Scientist: The target is a 4Fe-4S ferredoxin from Pseudomonadota: MSDSCSNEAGRVFPDINRNKCEAKGDCIDVCPYNVFEILPLKSEDKVEQSFIGKIKTWVHGGKQAYAVRAEDCHGCNLCARACPEKAITLRAVST

The starting binder is a nanobody, numbered sequentially along its chain: DVQLQASGGGSVQAGGSLRLSCVASQNAPSIEWGGWYRQVPGSQRERVALIHGGIIVYAGSVEGRFTISRDNAKNSIYLQMNNLKPEDSAVYYCRALADRFYWGQGTQVTVSS

Folding the sequences together gives this model.
Amino acid sequence: MSDSCSNEAGRVFPDINRNKCEAKGDCIDVCPYNVFEILPLKSEDKVEQSFIGKIKTWVHGGKQAYAVRAEDCHGCNLCARACPEKAITLRAVST
Amino acid sequence: DVQLQASGGGSVQAGGSLRLSCVASQNAPSIEWGGWYRQVPGSQRERVALIHGGIIVYAGSVEGRFTISRDNAKNSIYLQMNNLKPEDSAVYYCRALADRFYWGQGTQVTVSS
């Protein structure tokens, strides 16, 4: 049940841990709704990274996965299950 | 431990057809999600198609020519490739979600003009 995509988009979003993500792209590969892209790490996210997280991002080309179309997320949980770094958690969209 | 066995590759002339099969090992959990990928040496692996429940997605370059399907009784995923073109030549890999995500071995597809 938890791995089924819902009928309605936009009820959850993928929260990506910037200290764990290595931009491997498994989330893009498995998502049926094209929620993710690999993009250069945004400045606002870099400020909040740990020292180790900054080094991991630099080693992997300065890139991260972003949920650029999070409004199209159907809560399938495929991205979380596919991520080798376990960087993705689905969270409810609230207020 | 789940293993995915991919087969059905080979050589065909342009315009021909091939059917790839990906069969999960005996006693594997039911496949929930299936996908086909291809890779040309020196390039990144490209998603060709995926199937998850009633959802099917194709790469634009193969839409209308390729069909992904799933057989729950045989715990298998298929890729029917019609009207093949030389640019479809690649090593094709299946990927499936059972208890976790697995990759199958590659199967070579070669399309000659």

Where do they meet?

Colleague: The target offers a hydrophobic patch of Val30, Pro32, Leu78 and Ala82, bordered by acidic Asp3, Asp26 and Asp29 and basic Arg81. The nanobody covers it with its CDR loops and some framework. All structures and binding outcomes here are computed predictions, with no experimental measurement behind them.

Scientist: What happens with Val57 to Trp in CDR2 and Phe101 to Tyr in CDR3?

Colleague: Predicted binding is about the same, so the start remains the working design. Trp57 rests on target Pro32 as valine does. Tyr101 keeps phenylalanine's contacts with target Val30, Arg81 and Ala82 and adds a hydrogen bond to the target's Leu78 backbone, without net benefit.

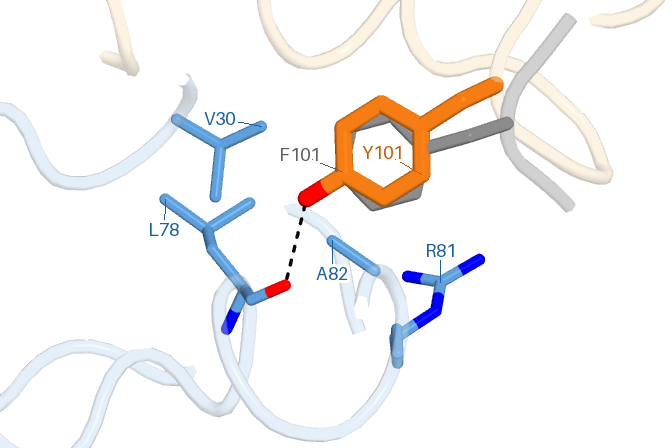
Phe101 to Tyr by target Val30, Leu78, Arg81 and Ala82, with old side chains gray, new ones orange and target residues blue. In every panel, a dashed line is a polar contact in that particular model; the text counts only contacts that most of the models share.

Scientist: And Ser30 to Ile in CDR1, with His52 to Tyr in CDR2?

Colleague: Computed binding goes down. Ser30 has no steady contact, but His52 hydrogen-bonds to the backbone of target Asp3 and leans on target Leu78. Tyrosine may not reproduce that fit, though the variant has no reliable pose to inspect.

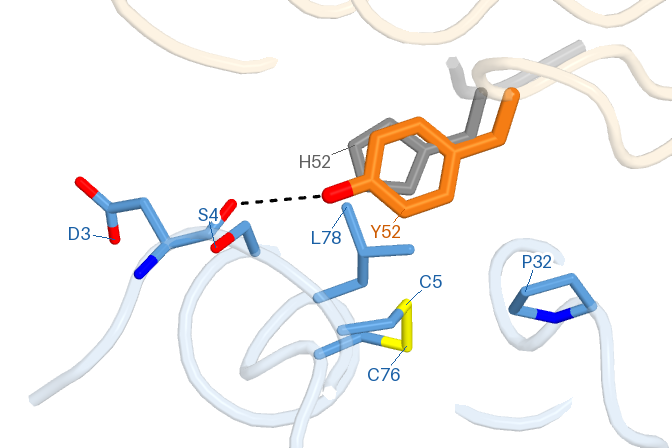
His52 to Tyr near target Asp3, Cys5 and Leu78.

Scientist: What about Leu50 to Phe and Ile55 to Gly, both in CDR2?

Colleague: Predicted binding is much weaker. Leu50 touches target Pro32, and Ile55 covers target Cys5 and Tyr33. The new arrangement is uncertain, but glycine removes a hydrophobic side chain, and phenylalanine could crowd the proline.

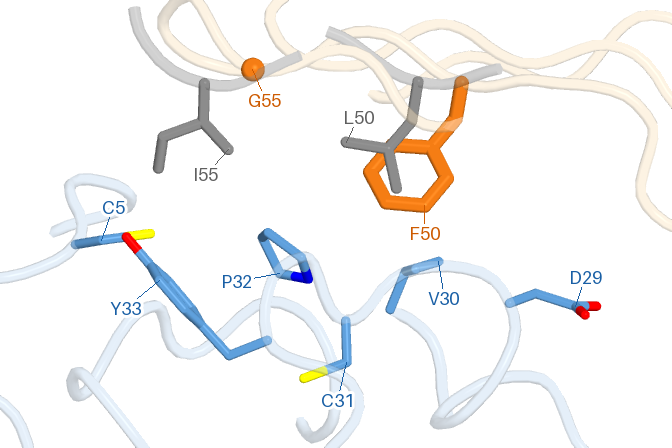
Leu50 to Phe and Ile55 to Gly around target Cys5, Pro32 and Tyr33.

Scientist: Take Ser30 to Ile, His52 to Trp, Ala98 to Ile and Phe101 to Met.

Colleague: The calculation disfavors that variant and cannot place it confidently. Ala98 only grazes target Arg81, while His52 and Phe101 have substantial contacts to lose. A larger ring at 52 is again suspect, but Ile30 accompanies it both times.

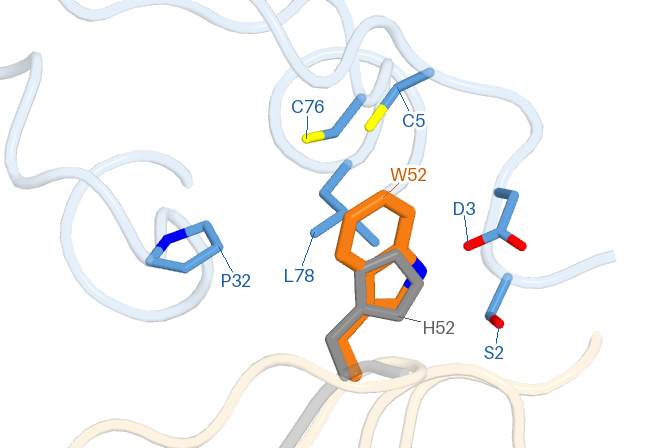
His52 to Trp near target Asp3, Cys5 and Leu78.

Scientist: How do Leu50 to Met and Asp99 to Met fare?

Colleague: They are predicted to impair binding. Leu50 lies against target Pro32, and Asp99 bonds to target Arg81 through its backbone, which methionine also has. With no dependable pose, the contacts leave the loss unexplained.

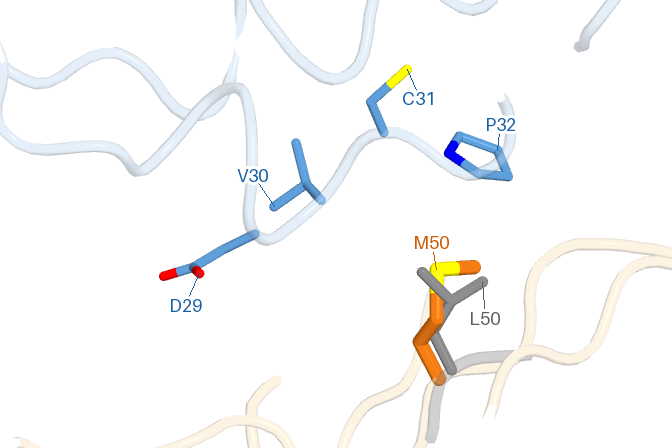
Leu50 to Met beside target Val30 and Pro32.

Scientist: Suppose Ile55 to Glu, Leu97 to Val, Asp99 to Glu and Phe101 to Tyr?

Colleague: Computed binding drops sharply, and the placement is unresolved. Tyr101 was tolerated earlier. Likelier causes are putting a charge where Ile55 covers target Cys5 and Tyr33, or shortening Leu97, which lies along target Arg81.

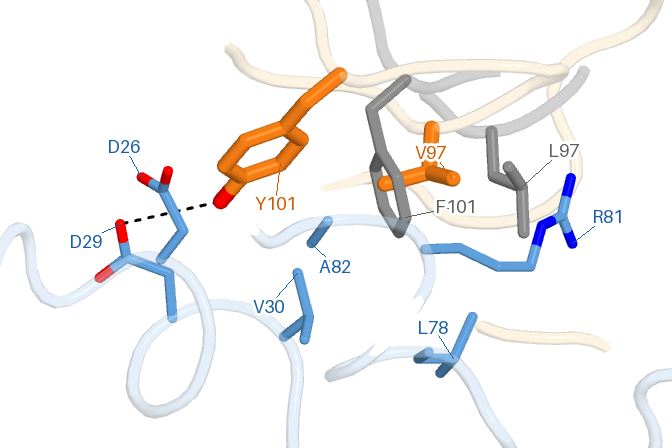
Phe101 to Tyr and Leu97 to Val near target Val30, Arg81 and Ala82.

Scientist: What of Ile55 to Val with Leu97 to Phe?

Colleague: That pair is strongly disfavored by the calculation. Both stay hydrophobic, so shape may matter: valine has less reach toward target Cys5 and Tyr33, and phenylalanine brings a rigid ring to target Arg81. No trustworthy structure confirms either idea.

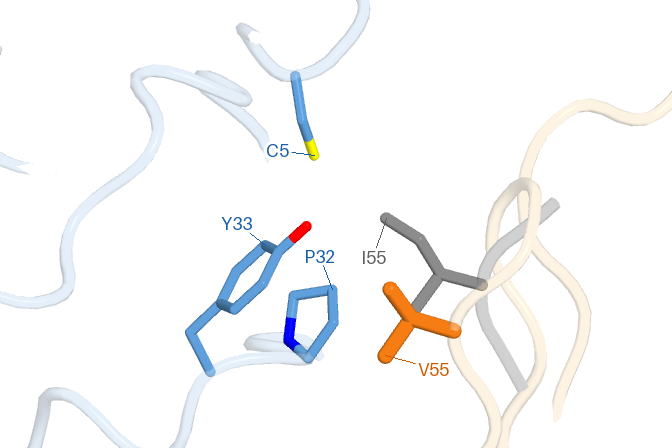
Ile55 to Val beside target Cys5, Pro32 and Tyr33.

Scientist: And Arg100 to Gly with Phe101 to Met?

Colleague: Computed binding hardly moves, so the start still stands. Arg100 only brushes target Arg81, and glycine has no steady contact. Met101 leaves that arginine but holds target Val30 and Ala82, suggesting that a ring is unnecessary here.

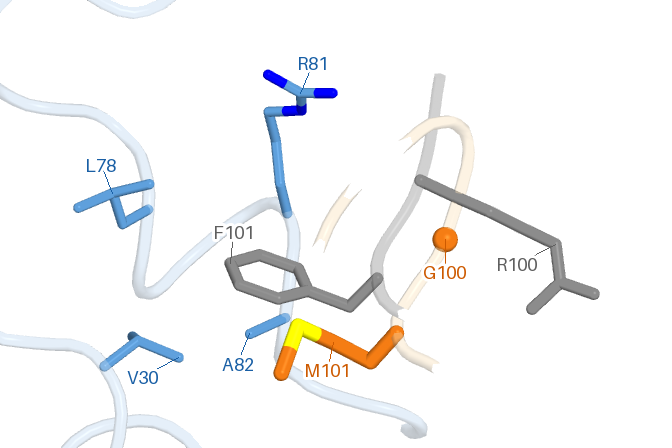
Phe101 to Met and Arg100 to Gly near target Val30, Arg81 and Ala82.

Scientist: What do Trp33 to Met in CDR1 and Phe101 to Leu do?

Colleague: Predicted binding is stronger, and this becomes the working design. Met33 gives up tryptophan's hydrogen bond to the target's Val30 backbone but still covers target Val30 and Leu78. Leu101 keeps target Val30 and Ala82, exchanging Arg81 for Asp26. In the framework, Arg45 gains a salt bridge to target Asp29, and Arg47 a hydrogen bond to target Asn34. Smaller side chains may let the surfaces settle together, though neither swap can take sole credit.

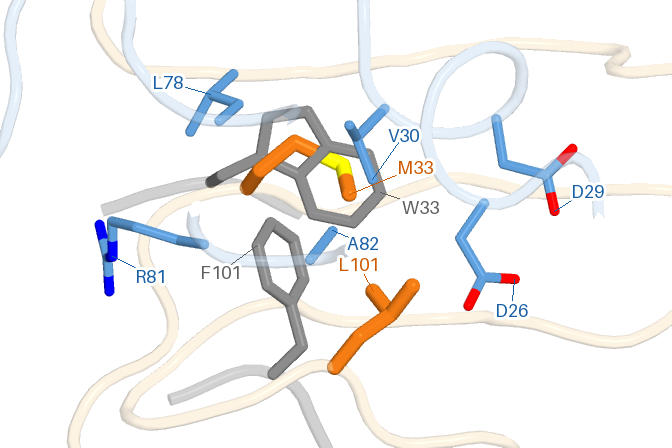
Phe101 to Leu and Trp33 to Met around target Asp26, Val30, Leu78 and Ala82.

Scientist: From there, Glu32 to Arg, His52 to Asn, Arg95 to Phe and Leu97 to Ile?

Colleague: Computed binding falls steeply, leaving no credible pose. The swaps remove Glu32's salt bridge to target Arg81 and Arg95's to target Asp26 and Asp29, and Arg32 could repel that target arginine. His52 and Leu97 both touch target Leu78, so packing may suffer too.

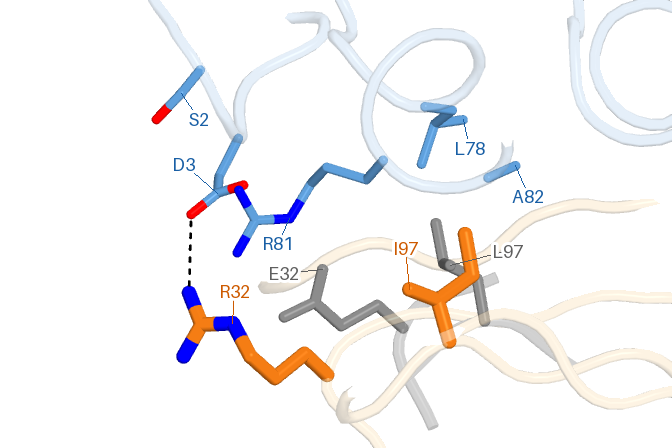
Leu97 to Ile and Glu32 to Arg near target Asp3, Leu78 and Arg81.

Scientist: How about Ile55 to Leu, Arg95 to Glu, Asp99 to Leu and Leu101 to Glu?

Colleague: Predicted binding is far weaker. The pose is uncertain, but repulsion is plausible: Glu95 replaces the partner of target Asp26 and Asp29, and Glu101 puts another acid by target Asp26 and hydrophobic Val30.

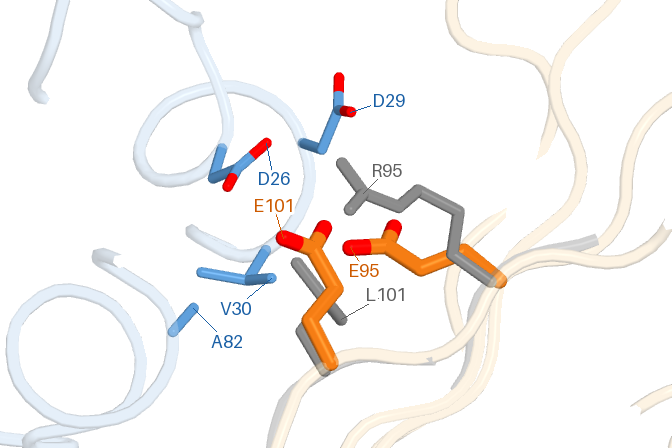
Leu101 to Glu and Arg95 to Glu, overlaid on the earlier pose, near target Asp26, Asp29 and Val30.

Scientist: And Arg95 to Tyr with Leu101 to Met?

Colleague: The calculation finds little difference, so the working design stays. Tyr95 trades the salt bridges for packing on target Asp29 and a hydrogen bond to its backbone, contacts that framework Tyr37 loses. Met101 keeps target Val30 and Ala82 but leaves Asp26. Position 95 apparently need not be positive.

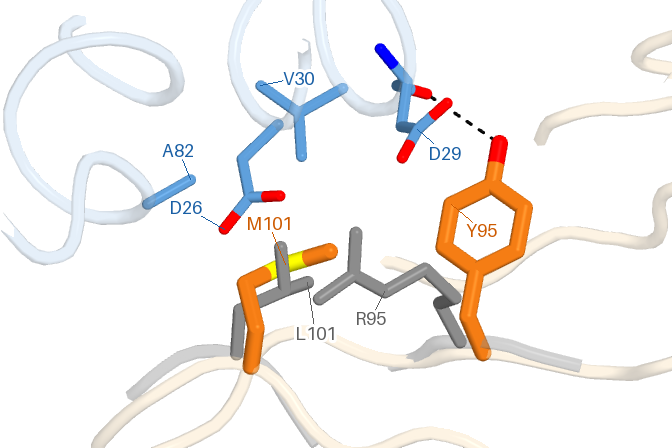
Leu101 to Met and Arg95 to Tyr near target Asp26, Asp29, Val30 and Ala82.

Scientist: What if Arg95 to Tyr and Leu101 to Met come with Pro29 to Ser and Leu50 to Ile?

Colleague: That is predicted to improve binding, and the working design takes all four swaps. Tyr95 and Met101 behave as before, so the difference involves Ser29, Ile50 or both. Ser29, like proline, has no steady contact, though it might relax CDR1. Ile50 keeps target Pro32 but leaves Val30, while binder Glu32 gains packing on target Arg81.

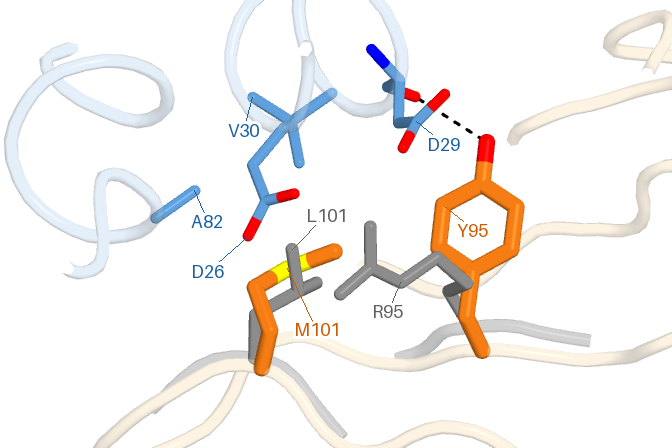
Leu101 to Met and Arg95 to Tyr beside target Asp26, Asp29, Val30 and Ala82.

Scientist: How do Leu97 to Lys and Ala98 to Thr compare?

Colleague: Computed binding goes down a long way, with no firm placement. Leu97 nestles against target Leu78, Arg81 and Ala82, where lysine would probably bury a charge beside another positive one. Ala98 bonds to target Arg81 through its backbone, which threonine could retain.

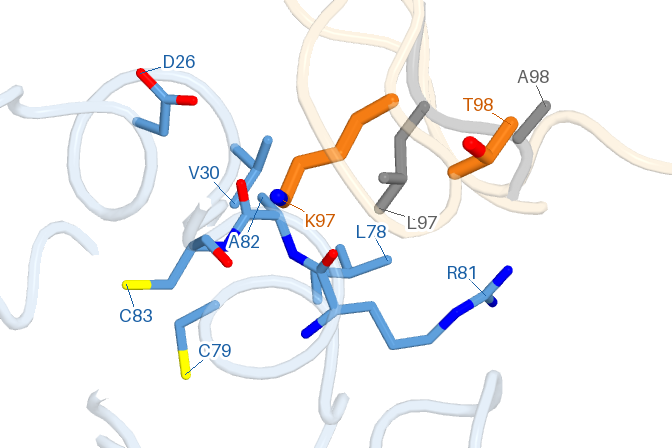
Leu97 to Lys and Ala98 to Thr, overlaid on the earlier pose, near target Leu78, Arg81 and Ala82.

Scientist: And Gly54 to Glu in CDR2, with Ala98 to Ile?

Colleague: The calculation favors this variant, and both swaps are carried forward. Position 54 has no steady contact before or after, and Ile98 keeps the backbone bond to target Arg81. Met33 regains its touch on target Leu78, lost in the previous working design, but the contacts don't clearly explain the gain.

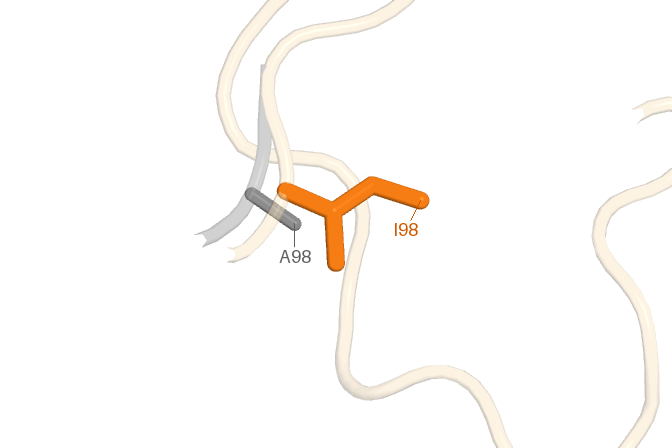
Ala98 to Ile, with no target residue near enough to be drawn.

Scientist: What about Met33 to Tyr and Ile50 to Leu?

Colleague: Predicted binding is much weaker, and the pose is unreliable. Met33 covers target Val30 and Leu78, and Ile50 meets target Pro32. Earlier working designs carried Leu50, which casts suspicion on Tyr33, perhaps through its hydroxyl, since the larger tryptophan once fitted.

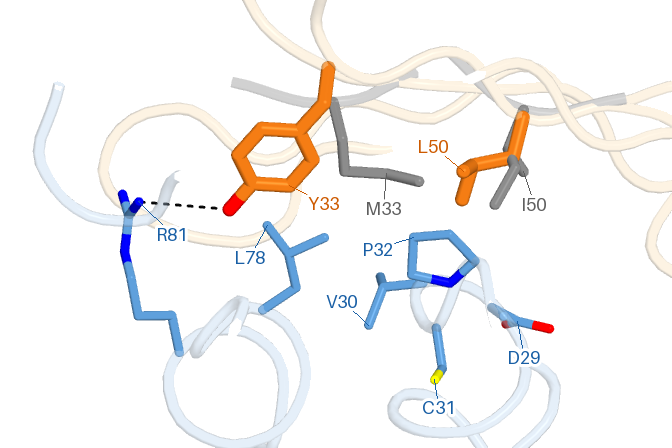
Met33 to Tyr and Ile50 to Leu around target Val30, Pro32 and Leu78.

Scientist: And Leu97 to Tyr with Ile98 to Leu?

Colleague: They are predicted to impair binding severely. Ile98's bond to target Arg81 uses only its backbone, whereas tyrosine may overfill leucine's place among target Leu78, Arg81 and Ala82. Without a convincing pose, that remains an inference.

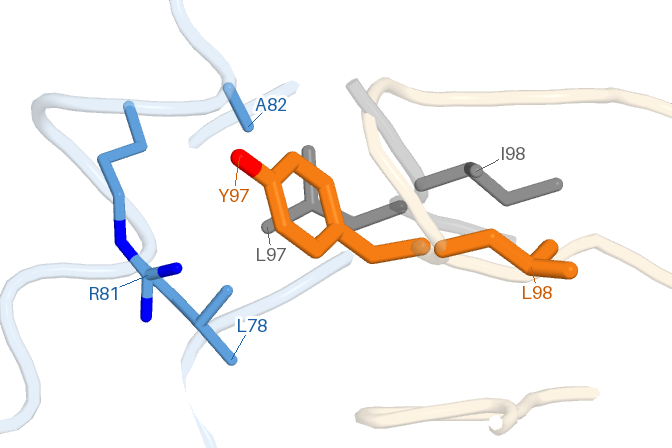
Leu97 to Tyr and Ile98 to Leu near target Leu78, Arg81 and Ala82.

Scientist: Which design comes out best overall?

Colleague: The one carrying Ser29, Met33, Ile50, Glu54, Tyr95, Ile98 and Met101: DVQLQASGGGSVQAGGSLRLSCVASQNASSIEMGGWYRQVPGSQRERVAIIHGEIIVYAGSVEGRFTISRDNAKNSIYLQMNNLKPEDSAVYYCYALIDRMYWGQGTQVTVSS

Its predicted binding is far stronger than the start's, with moderate confidence in the interface.

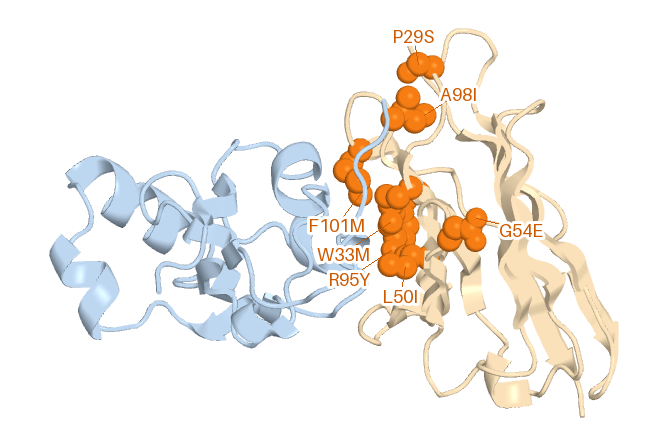
The final complex, target pale blue and binder pale orange, with changed side chains as orange spheres.

Scientist: So what does this target want from a binder?

Colleague: The predictions favor medium-sized hydrophobic side chains over the patch: Met33 on target Val30 and Leu78, Leu97 on target Leu78, Arg81 and Ala82, methionine or leucine at 101 on target Val30 and Ala82, and Ile50, Ile55 and Val57 around target Pro32.

At the rim, they favor Glu32 pairing with target Arg81, His52 bonding to the target's Asp3 backbone, and Arg45, Arg47 and tyrosine or arginine at 95 around target Asp29.

They disfavor variants with acids at 95 and 101, or positive charges at 32 or 97. Every variant replacing His52, Ile55 or Leu97 also has weaker predicted binding. Those swaps never come alone, but leaving these residues in place is the cautious choice.